The target is a bacterial ubiquitin Mut7-C domain-containing protein, possibly just one domain of it.

Target sequence: MVKVKLHLHLARFGEMGNKEFTINYEENMTLESLLKKLRIPKEEVGMFVVNGRWQDKNYIILDKDSIEIFPVYLGG

Starting nanobody, numbered sequentially along the chain: QVQLVETGGGLVQAGGSLRLSCAASGSISRIEFIGWFRQAPGKEREFVATINADTGYTYYADSVKGRFTISRDNGKNMVYLQMHSLKPEDTAIYYCAALLKGQGERSDRVHYWGQGTQVTVSS

Predicted complex (target, then binder):
């Protein structure tokens, strides 16, 4: 199982509207493919944090990872 | 190469305030993110706050939002974490960290970490 937390307005893409949820581990799934699975537009993502480290979209997710996804700020 | 040196840790009463400083040197023009992580005894390291160096946009963990403020002095290559309304749960070693802009096909870009500075909040 992989833990996912969606920050700020990204929470609207969460399972059942929840900002925190779990997903099944899948071999060779990247952060980018996770965005596609959750239907989060990549343009809305500003930063990923996985297990207390910054990661980018091509990071391959491991079982029991804890993932936080933050949006870009679109001012004005 | 980036070097990060934290200062400002210490013992403070619950409800108090503290300001952490991080001096960055080296290839600082290549920094994409700079900010703070923390690790309490027996717990995993967790994200606290960061600044995107290009846009200036700031990011905060939910547990510190509204209480902590991250800022950067570009002229002195300093990053600060102003902490207010401190709780015993904020007790941890606080690490300044930087991530350089990545290039190429590999995903694991190099993180640079400071030595850490202890923050202890007494109840």
């Amino acid at each position: 199982m992989v833990k996912v937390k969606l920050h700020l307005h990204l929470a609207r893409f969460g399972e059942m509207g929840n900002k925190e949820f779990t997903i099944n581990y899948e071999e060779n799934m990247t952060l980018e493919s996770l965005l596609k699975k959750l239907r989060i537009p990549k343009e809305e993502v500003g930063m990923f944090v996985v297990n207390g480290r910054w990661q980018d979209k091509n990071y391959i997710i491991l079982d029991k990872d804890s993932i936080e996804i933050f949006p870009v700020y679109l001012g004005g | 190469q980036v070097q990060l040196v934290e200062t400002g840790g210490g013992l403070v009463q619950a409800g108090g305030s503290l300001r952490l400083s991080c001096a960055a040197s080296g290839s600082i023009s290549r920094i994409e993110f700079i900010g703070w992580f923390r690790q309490a005894p027996g717990k995993e390291r967790e994200f606290v706050a960061t600044i995107n160096a290009d846009t200036g946009y700031t990011y905060y963990a939910d547990s510190v939002k509204g209480r902590f403020t991250i800022s950067r002095d570009n002229g002195k290559n300093m990053v600060y974490l102003q902490m207010h309304s401190l709780k015993p749960e904020d007790t941890a070693i606080y690490y300044c960290a930087a991530l350089l802009k990545g290039q190429g096909e590999r995903s694991d870009r190099v993180h640079y970490w400071g030595q850490g500075t202890q923050v202890t909040v007494s109840s």

All structures and binding effects described here are predicted by computation, and none has been measured.

What happens with Y57→G, in the binder's CDR2?

Result: Predicted binding is far weaker than for the starting design. The tyrosine rests against target Y73, whereas the glycine candidate cannot be placed reliably on the target. Glycine removes the side chain and loosens the backbone, and either effect could explain the loss.

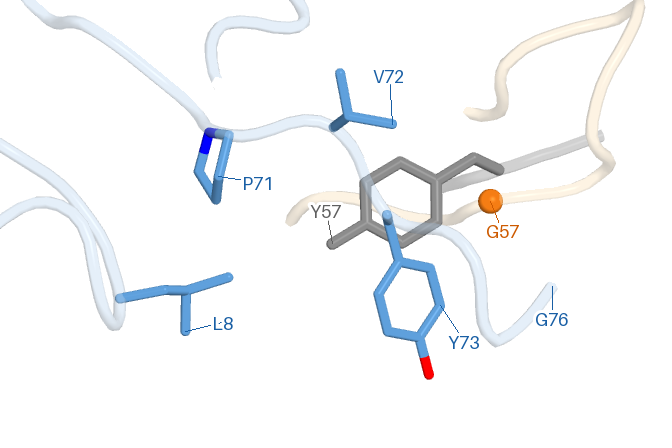
Y57→G, with the old side chain in gray, the new residue in orange and target residues, including L8, P71 and Y73, in blue. In every panel, a dashed line is a polar contact in that particular model; the discussion ignores those that don't recur across predictions.

How does the binder fare with Y57→K in CDR2 and R106→T in CDR3?

Result: This candidate scores below the starting design. The lysine still lies against target Y73, though a flexible, charged chain may be a poorer partner for that ring than tyrosine. At binder position 106, arginine grazes target N58 and threonine grazes D56 and N58. The cost cannot be assigned to either replacement alone.

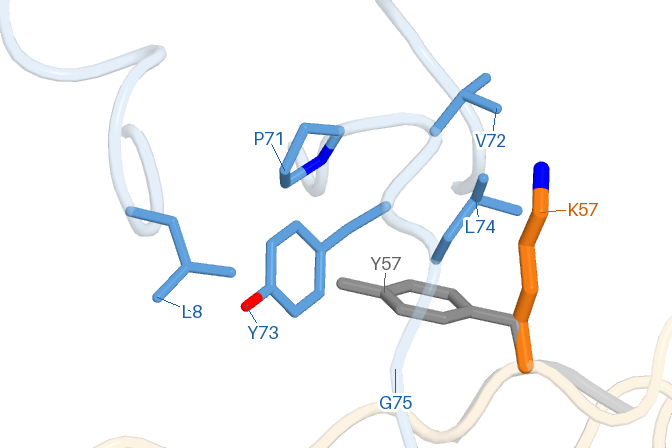
Y57→K beside target L8, P71, V72 and Y73.

What does adding a hydroxyl in CDR1, through F33→Y, do?

Result: Predicted binding is stronger, and this becomes the best design so far. The ring keeps its place against target M47 and W54 and now reaches G46. Nearby, binder Y57 and Y59 meet target L8, and Y59 gains a hydrogen bond to the backbone of target P71. Some contacts go, including the backbone hydrogen bond from binder E105 to target N58. Tyrosine seems to preserve the aromatic fit while letting the interface settle differently.

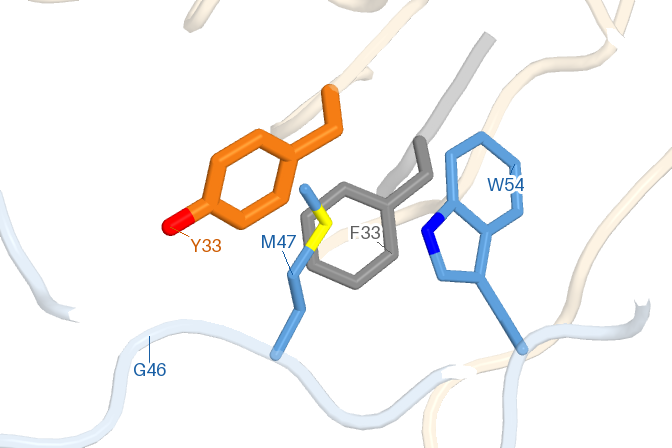
F33→Y with target G46, M47 and W54.

With binder Y33 carried forward, what follows from Y57→V in CDR2?

Result: The calculation strongly disfavors it. Tyrosine touches target L8 and Y73, while the shorter valine reaches only Y73. Binder Y33 also leaves target G46, binder Y59 loses its bond to target P71, and binder D62 loses its salt bridge with target K19. The larger ring may help position the surrounding interface.

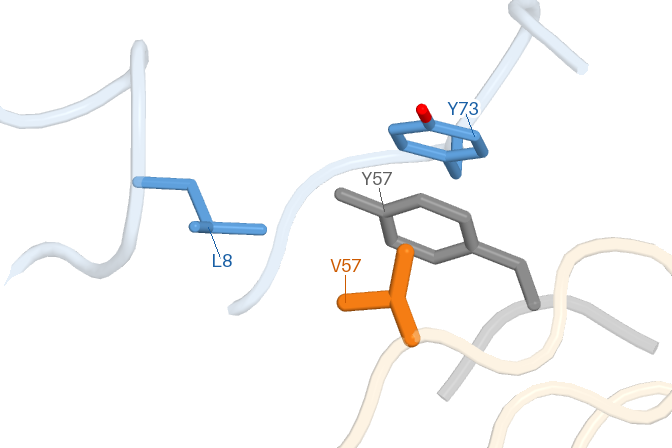
Y57→V next to target L8 and Y73.

What if CDR3 takes R106→T and H111→N together?

Result: The pair scores above the best design so far, and both replacements are kept. Binder R106 only brushes target K57, and threonine makes no lasting contact. Binder H111 touches target W54, whereas asparagine lies against R53 and W54 and hydrogen-bonds to the W54 backbone. Framework residue F37 of the binder also regains contact with target R53. A compact amide plausibly suits this exposed backbone, although the gain belongs to the pair.

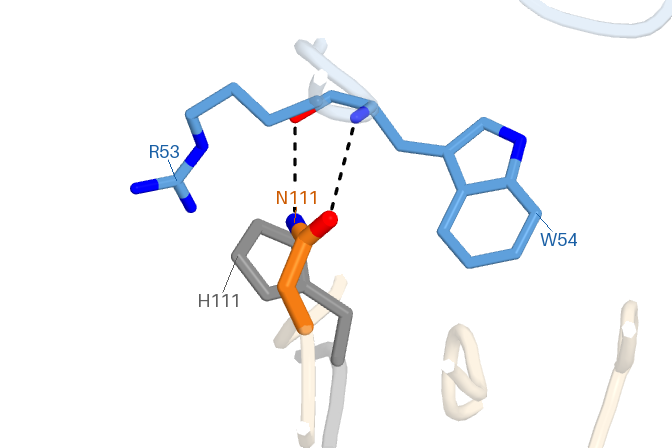
H111→N alongside target R53 and W54.

How do Y33→F in CDR1 and N111→H in CDR3 affect the design?

Result: Predicted binding is much weaker, so binder Y33 and N111 stay. The direct contacts explain little: phenylalanine still meets target M47 and W54, and histidine here matches the contacts of asparagine with target R53 and W54. Elsewhere, hydrogen bonds from binder Y59 to target P71 and from binder R109 to target D56 disappear, suggesting an effect on how neighboring residues sit.

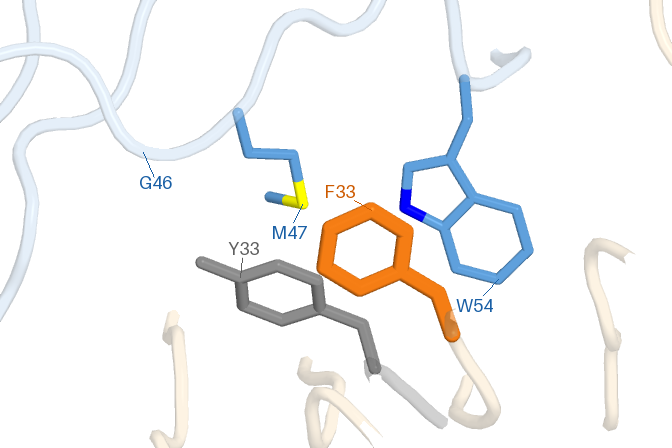
Y33→F near target G46, M47 and W54.

What is the effect of R109→Y in CDR3?

Result: The candidate is disfavored relative to the best design so far. Arginine forms a salt bridge and a backbone hydrogen bond with target D56, and also bonds to the backbone of target G46. Tyrosine merely leans against target Q55 and D56. A neutral ring probably cannot make up for the lost charge pairing and hydrogen bonds.

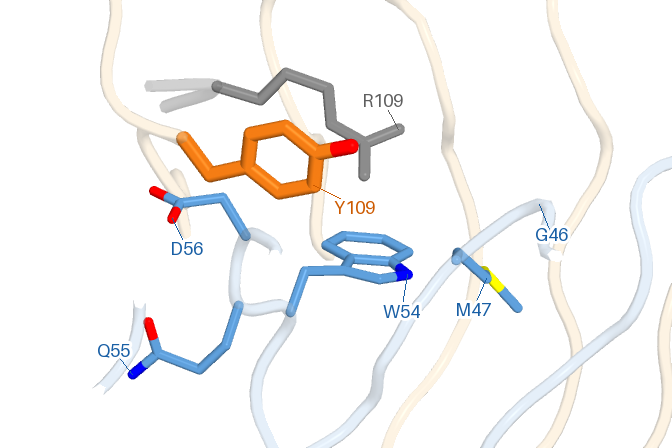
R109→Y among target G46, W54, Q55 and D56.

Where does a candidate with Y33→L in CDR1 and S107→K in CDR3 land?

Result: It scores below the best design so far. Leucine retains contact with target M47 and W54, and neither serine nor lysine at binder position 107 holds on to the target. Binder T50 gains contact with target W54, but the bond between binder Y59 and target P71 is lost. That loss may contribute, though the replacements cannot be judged separately.

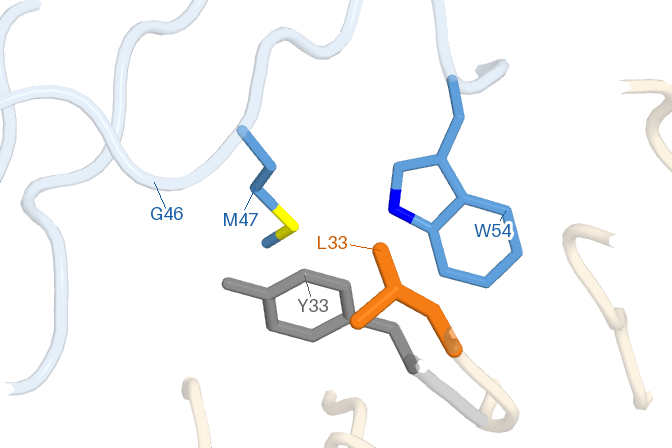
Y33→L with target G46, M47 and W54.

What comes of adding a methyl group in CDR3, through S107→T?

Result: The calculation favors it, making this the best design so far. Serine has no stable target partner, whereas threonine hydrogen-bonds to target N58. New backbone hydrogen bonds also link binder D108 to target D56 and binder R109 to target R53, and the like-charge encounter between D108 and D56 disappears. Threonine keeps a hydroxyl but branches close to the backbone, which may steady the loop in a shape that fits.

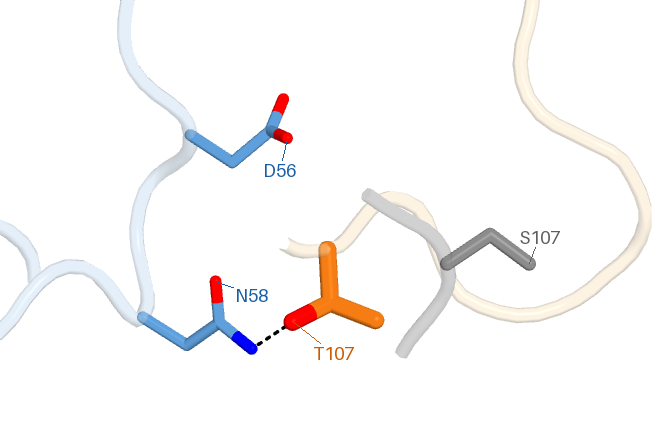
S107→T near target D56 and N58, with the earlier binder superimposed on the new pose.

With binder T107 in place, how do Y57→W in CDR2 and R109→Y in CDR3 perform?

Result: Together they score far below the best design so far. Tryptophan contacts target Y73, as tyrosine does. Binder Y109 rests against target Q55 and D56 but lacks arginine's salt bridge to D56 and backbone bonds to R53 and D56. Binder D108 loses its bond to D56 too. R109→Y is already disfavored alone in an earlier background, so it likely contributes, while the share of tryptophan is uncertain.

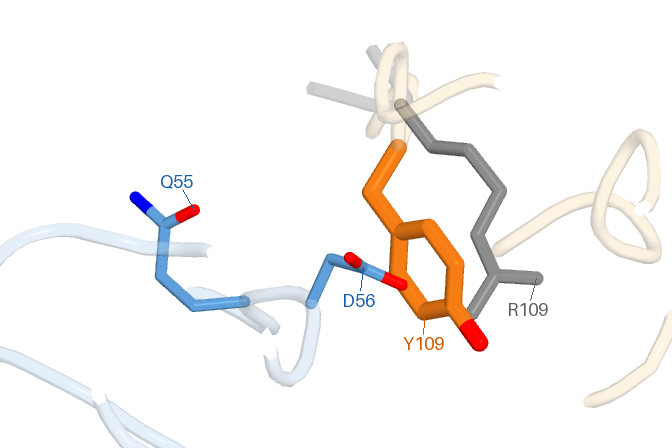
R109→Y beside target Q55 and D56.

What if Y33→Q in CDR1 is paired with N111→W in CDR3?

Result: Predicted binding is far weaker, and no dependable bound arrangement emerges. In the best design so far, binder Y33 covers target M47 and W54 and hydrogen-bonds to the G46 backbone, while binder N111 bonds to the backbone of target W54. Removing a ring at one site or crowding the other could each be responsible.

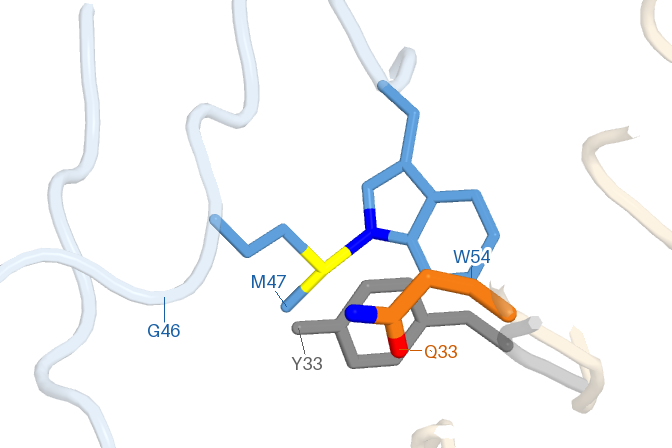
Y33→Q with target G46, M47 and W54.

How does the design respond to Y59→R in CDR2?

Result: This replacement is heavily disfavored. Tyrosine sits against target M47 and F70 and bonds to the P71 backbone, combining nonpolar contact with a polar anchor. With arginine, the binder's placement is too uncertain to read contacts from. A flexible, charged side chain is probably a poor match for this hydrophobic patch.

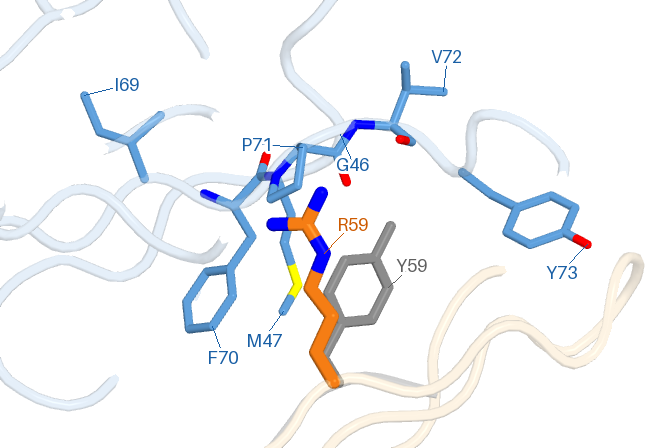
Y59→R overlaid on the earlier design's pose, near target M47, F70 and P71.

What do D108→S and N111→F, both in CDR3, bring?

Result: The candidate scores far below the best design so far and has no trustworthy docked structure. Before the change, binder D108 makes a backbone hydrogen bond to target D56, and binder N111 nestles against target R53 and W54. A phenylalanine side chain cannot hydrogen-bond to the W54 backbone and may be too bulky, but the serine could also unsettle the loop.

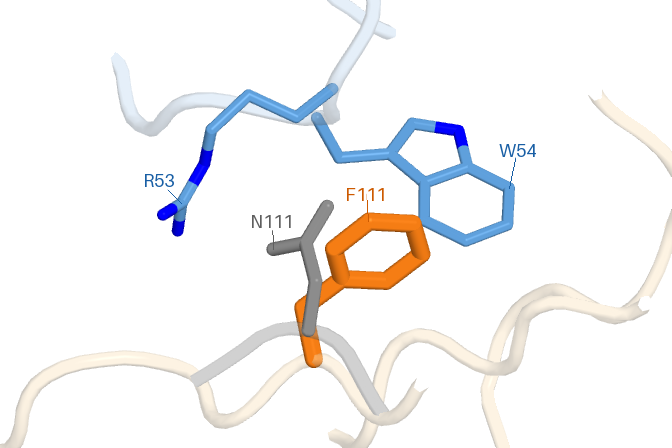
N111→F overlaid on the earlier design's pose, beside target R53 and W54.

What happens when CDR3 receives L99→P?

Result: Predicted binding is much weaker. Proline touches target W54 just as leucine does, but contacts farther along the loop change. Binder R109 now lies against target W54 and Q55 and gives up its salt bridge to D56, and binder D108 and R109 both lose their backbone bonds to that aspartate. Proline's restricted backbone probably reshapes CDR3.

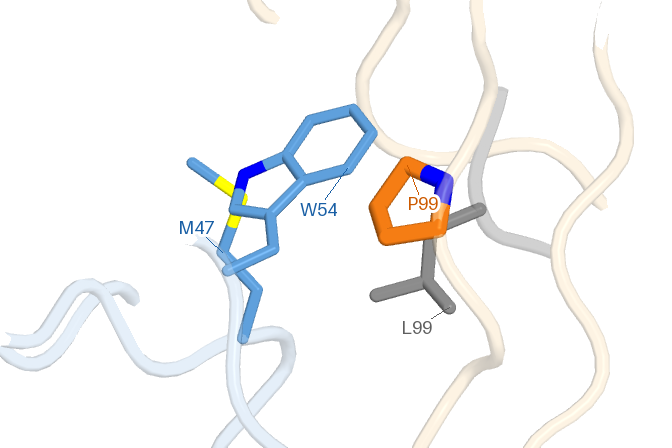
L99→P near target M47 and W54, with the earlier binder superimposed on the new pose.

How does Y33→R in CDR1 compare with the best design so far?

Result: It scores far below it. Arginine keeps contact with target W54 but loses M47 and the hydrogen bond to G46. The binder appears to shift: its F47, T50 and Y57 part from target V49, M47 and Y73, respectively. New contacts, including a salt bridge from binder E44 to target K3, apparently do not compensate.

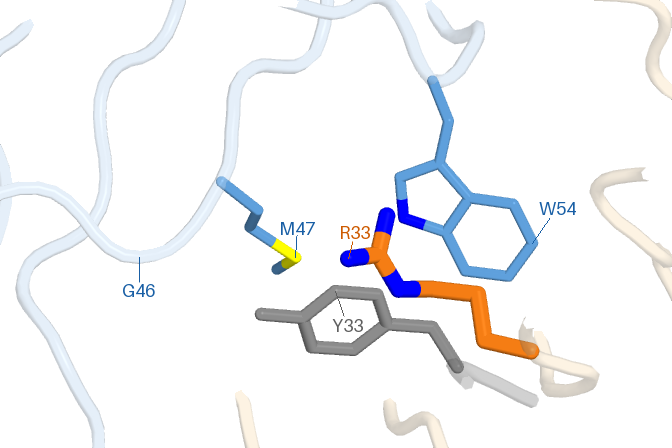
Y33→R alongside target G46, M47 and W54.

What does R109→H do in CDR3?

Result: Predicted binding is weaker. Histidine only skims target D56, without arginine's salt bridge or its backbone bonds to target R53 and D56, and binder D108 loses its own bond to D56. Being shorter and mostly uncharged at neutral pH, histidine seems to share tyrosine's inability to pair with the aspartate's charge.

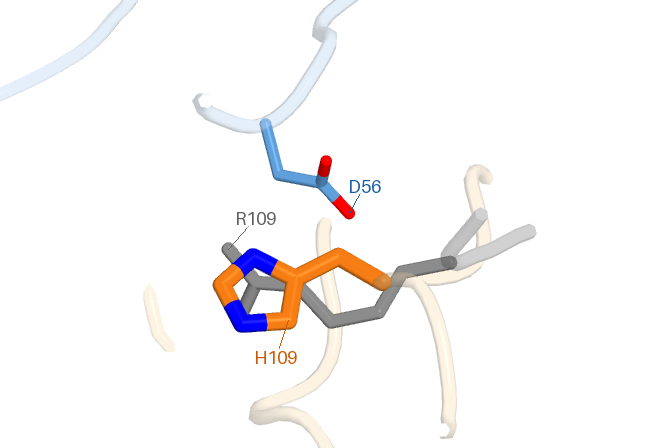
R109→H next to target D56.

What is the outcome of Y57→W in CDR2 combined with N111→E in CDR3?

Result: The calculation strongly disfavors the pair. Tryptophan maintains contact with target Y73. Glutamate gains a salt bridge with target R53 but gives up asparagine's contact and hydrogen bond with W54. The backbone bonds from binder D108 to target D56 and from binder R109 to target R53 vanish, and binder R45 ends up near the like-charged R53. The new salt bridge may come at too high a price, though tryptophan could share the blame.

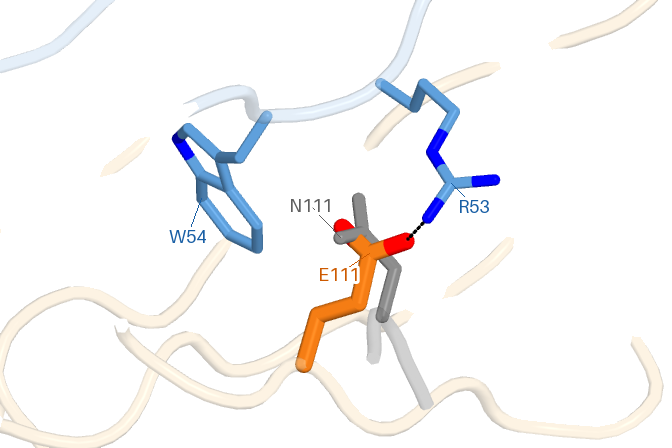
N111→E with target R53 and W54.

The best design overall carries F33→Y, R106→T, S107→T and H111→N. It scores far above the starting nanobody, and its interface is modelled with confidence.

Final sequence: QVQLVETGGGLVQAGGSLRLSCAASGSISRIEYIGWFRQAPGKEREFVATINADTGYTYYADSVKGRFTISRDNGKNMVYLQMHSLKPEDTAIYYCAALLKGQGETTDRVNYWGQGTQVTVSS

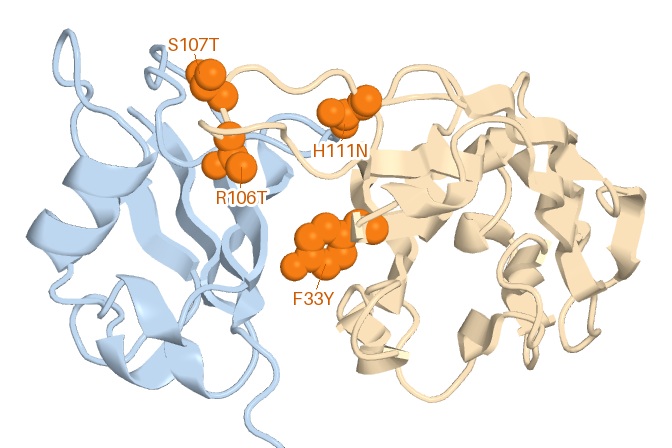
The whole final complex, with the target in pale blue, the binder in pale orange and the side chains that differ from the start as orange spheres.

The predictions favor a binder that covers target M47, W54, F70 and Y73 with aromatic side chains. Tyrosine is the preferred residue among those tried at binder positions 33, 57 and 59. Y33 and Y59 combine ring contacts with hydrogen bonds to the target backbone, while Y57 meets target Y73. Binder F37, F47, T50, A97 and L99 complete this largely nonpolar surface, and binder D62 pairs with target K5 and K19, although of these only L99 is tested.

Along target R53 to N58, the predictions favor a polar CDR3 that can follow the backbone. That means threonine at binder position 107 for target N58, a long, positively charged arginine at 109 for target D56, and a small neutral asparagine at 111 for target W54. The evidence for asparagine comes only from paired replacements, and binder position 106 makes little direct contact.

The calculations argue against shrinking binder Y57, putting arginine at 33 or 59, exchanging R109 for tyrosine or histidine, and placing proline at 99. Candidates with tryptophan at 57, or with tryptophan, phenylalanine or glutamate at 111, are also disfavored, though each carries another replacement. Overall, the favored designs keep the aromatic surface intact and add hydrogen bonds through small changes around it.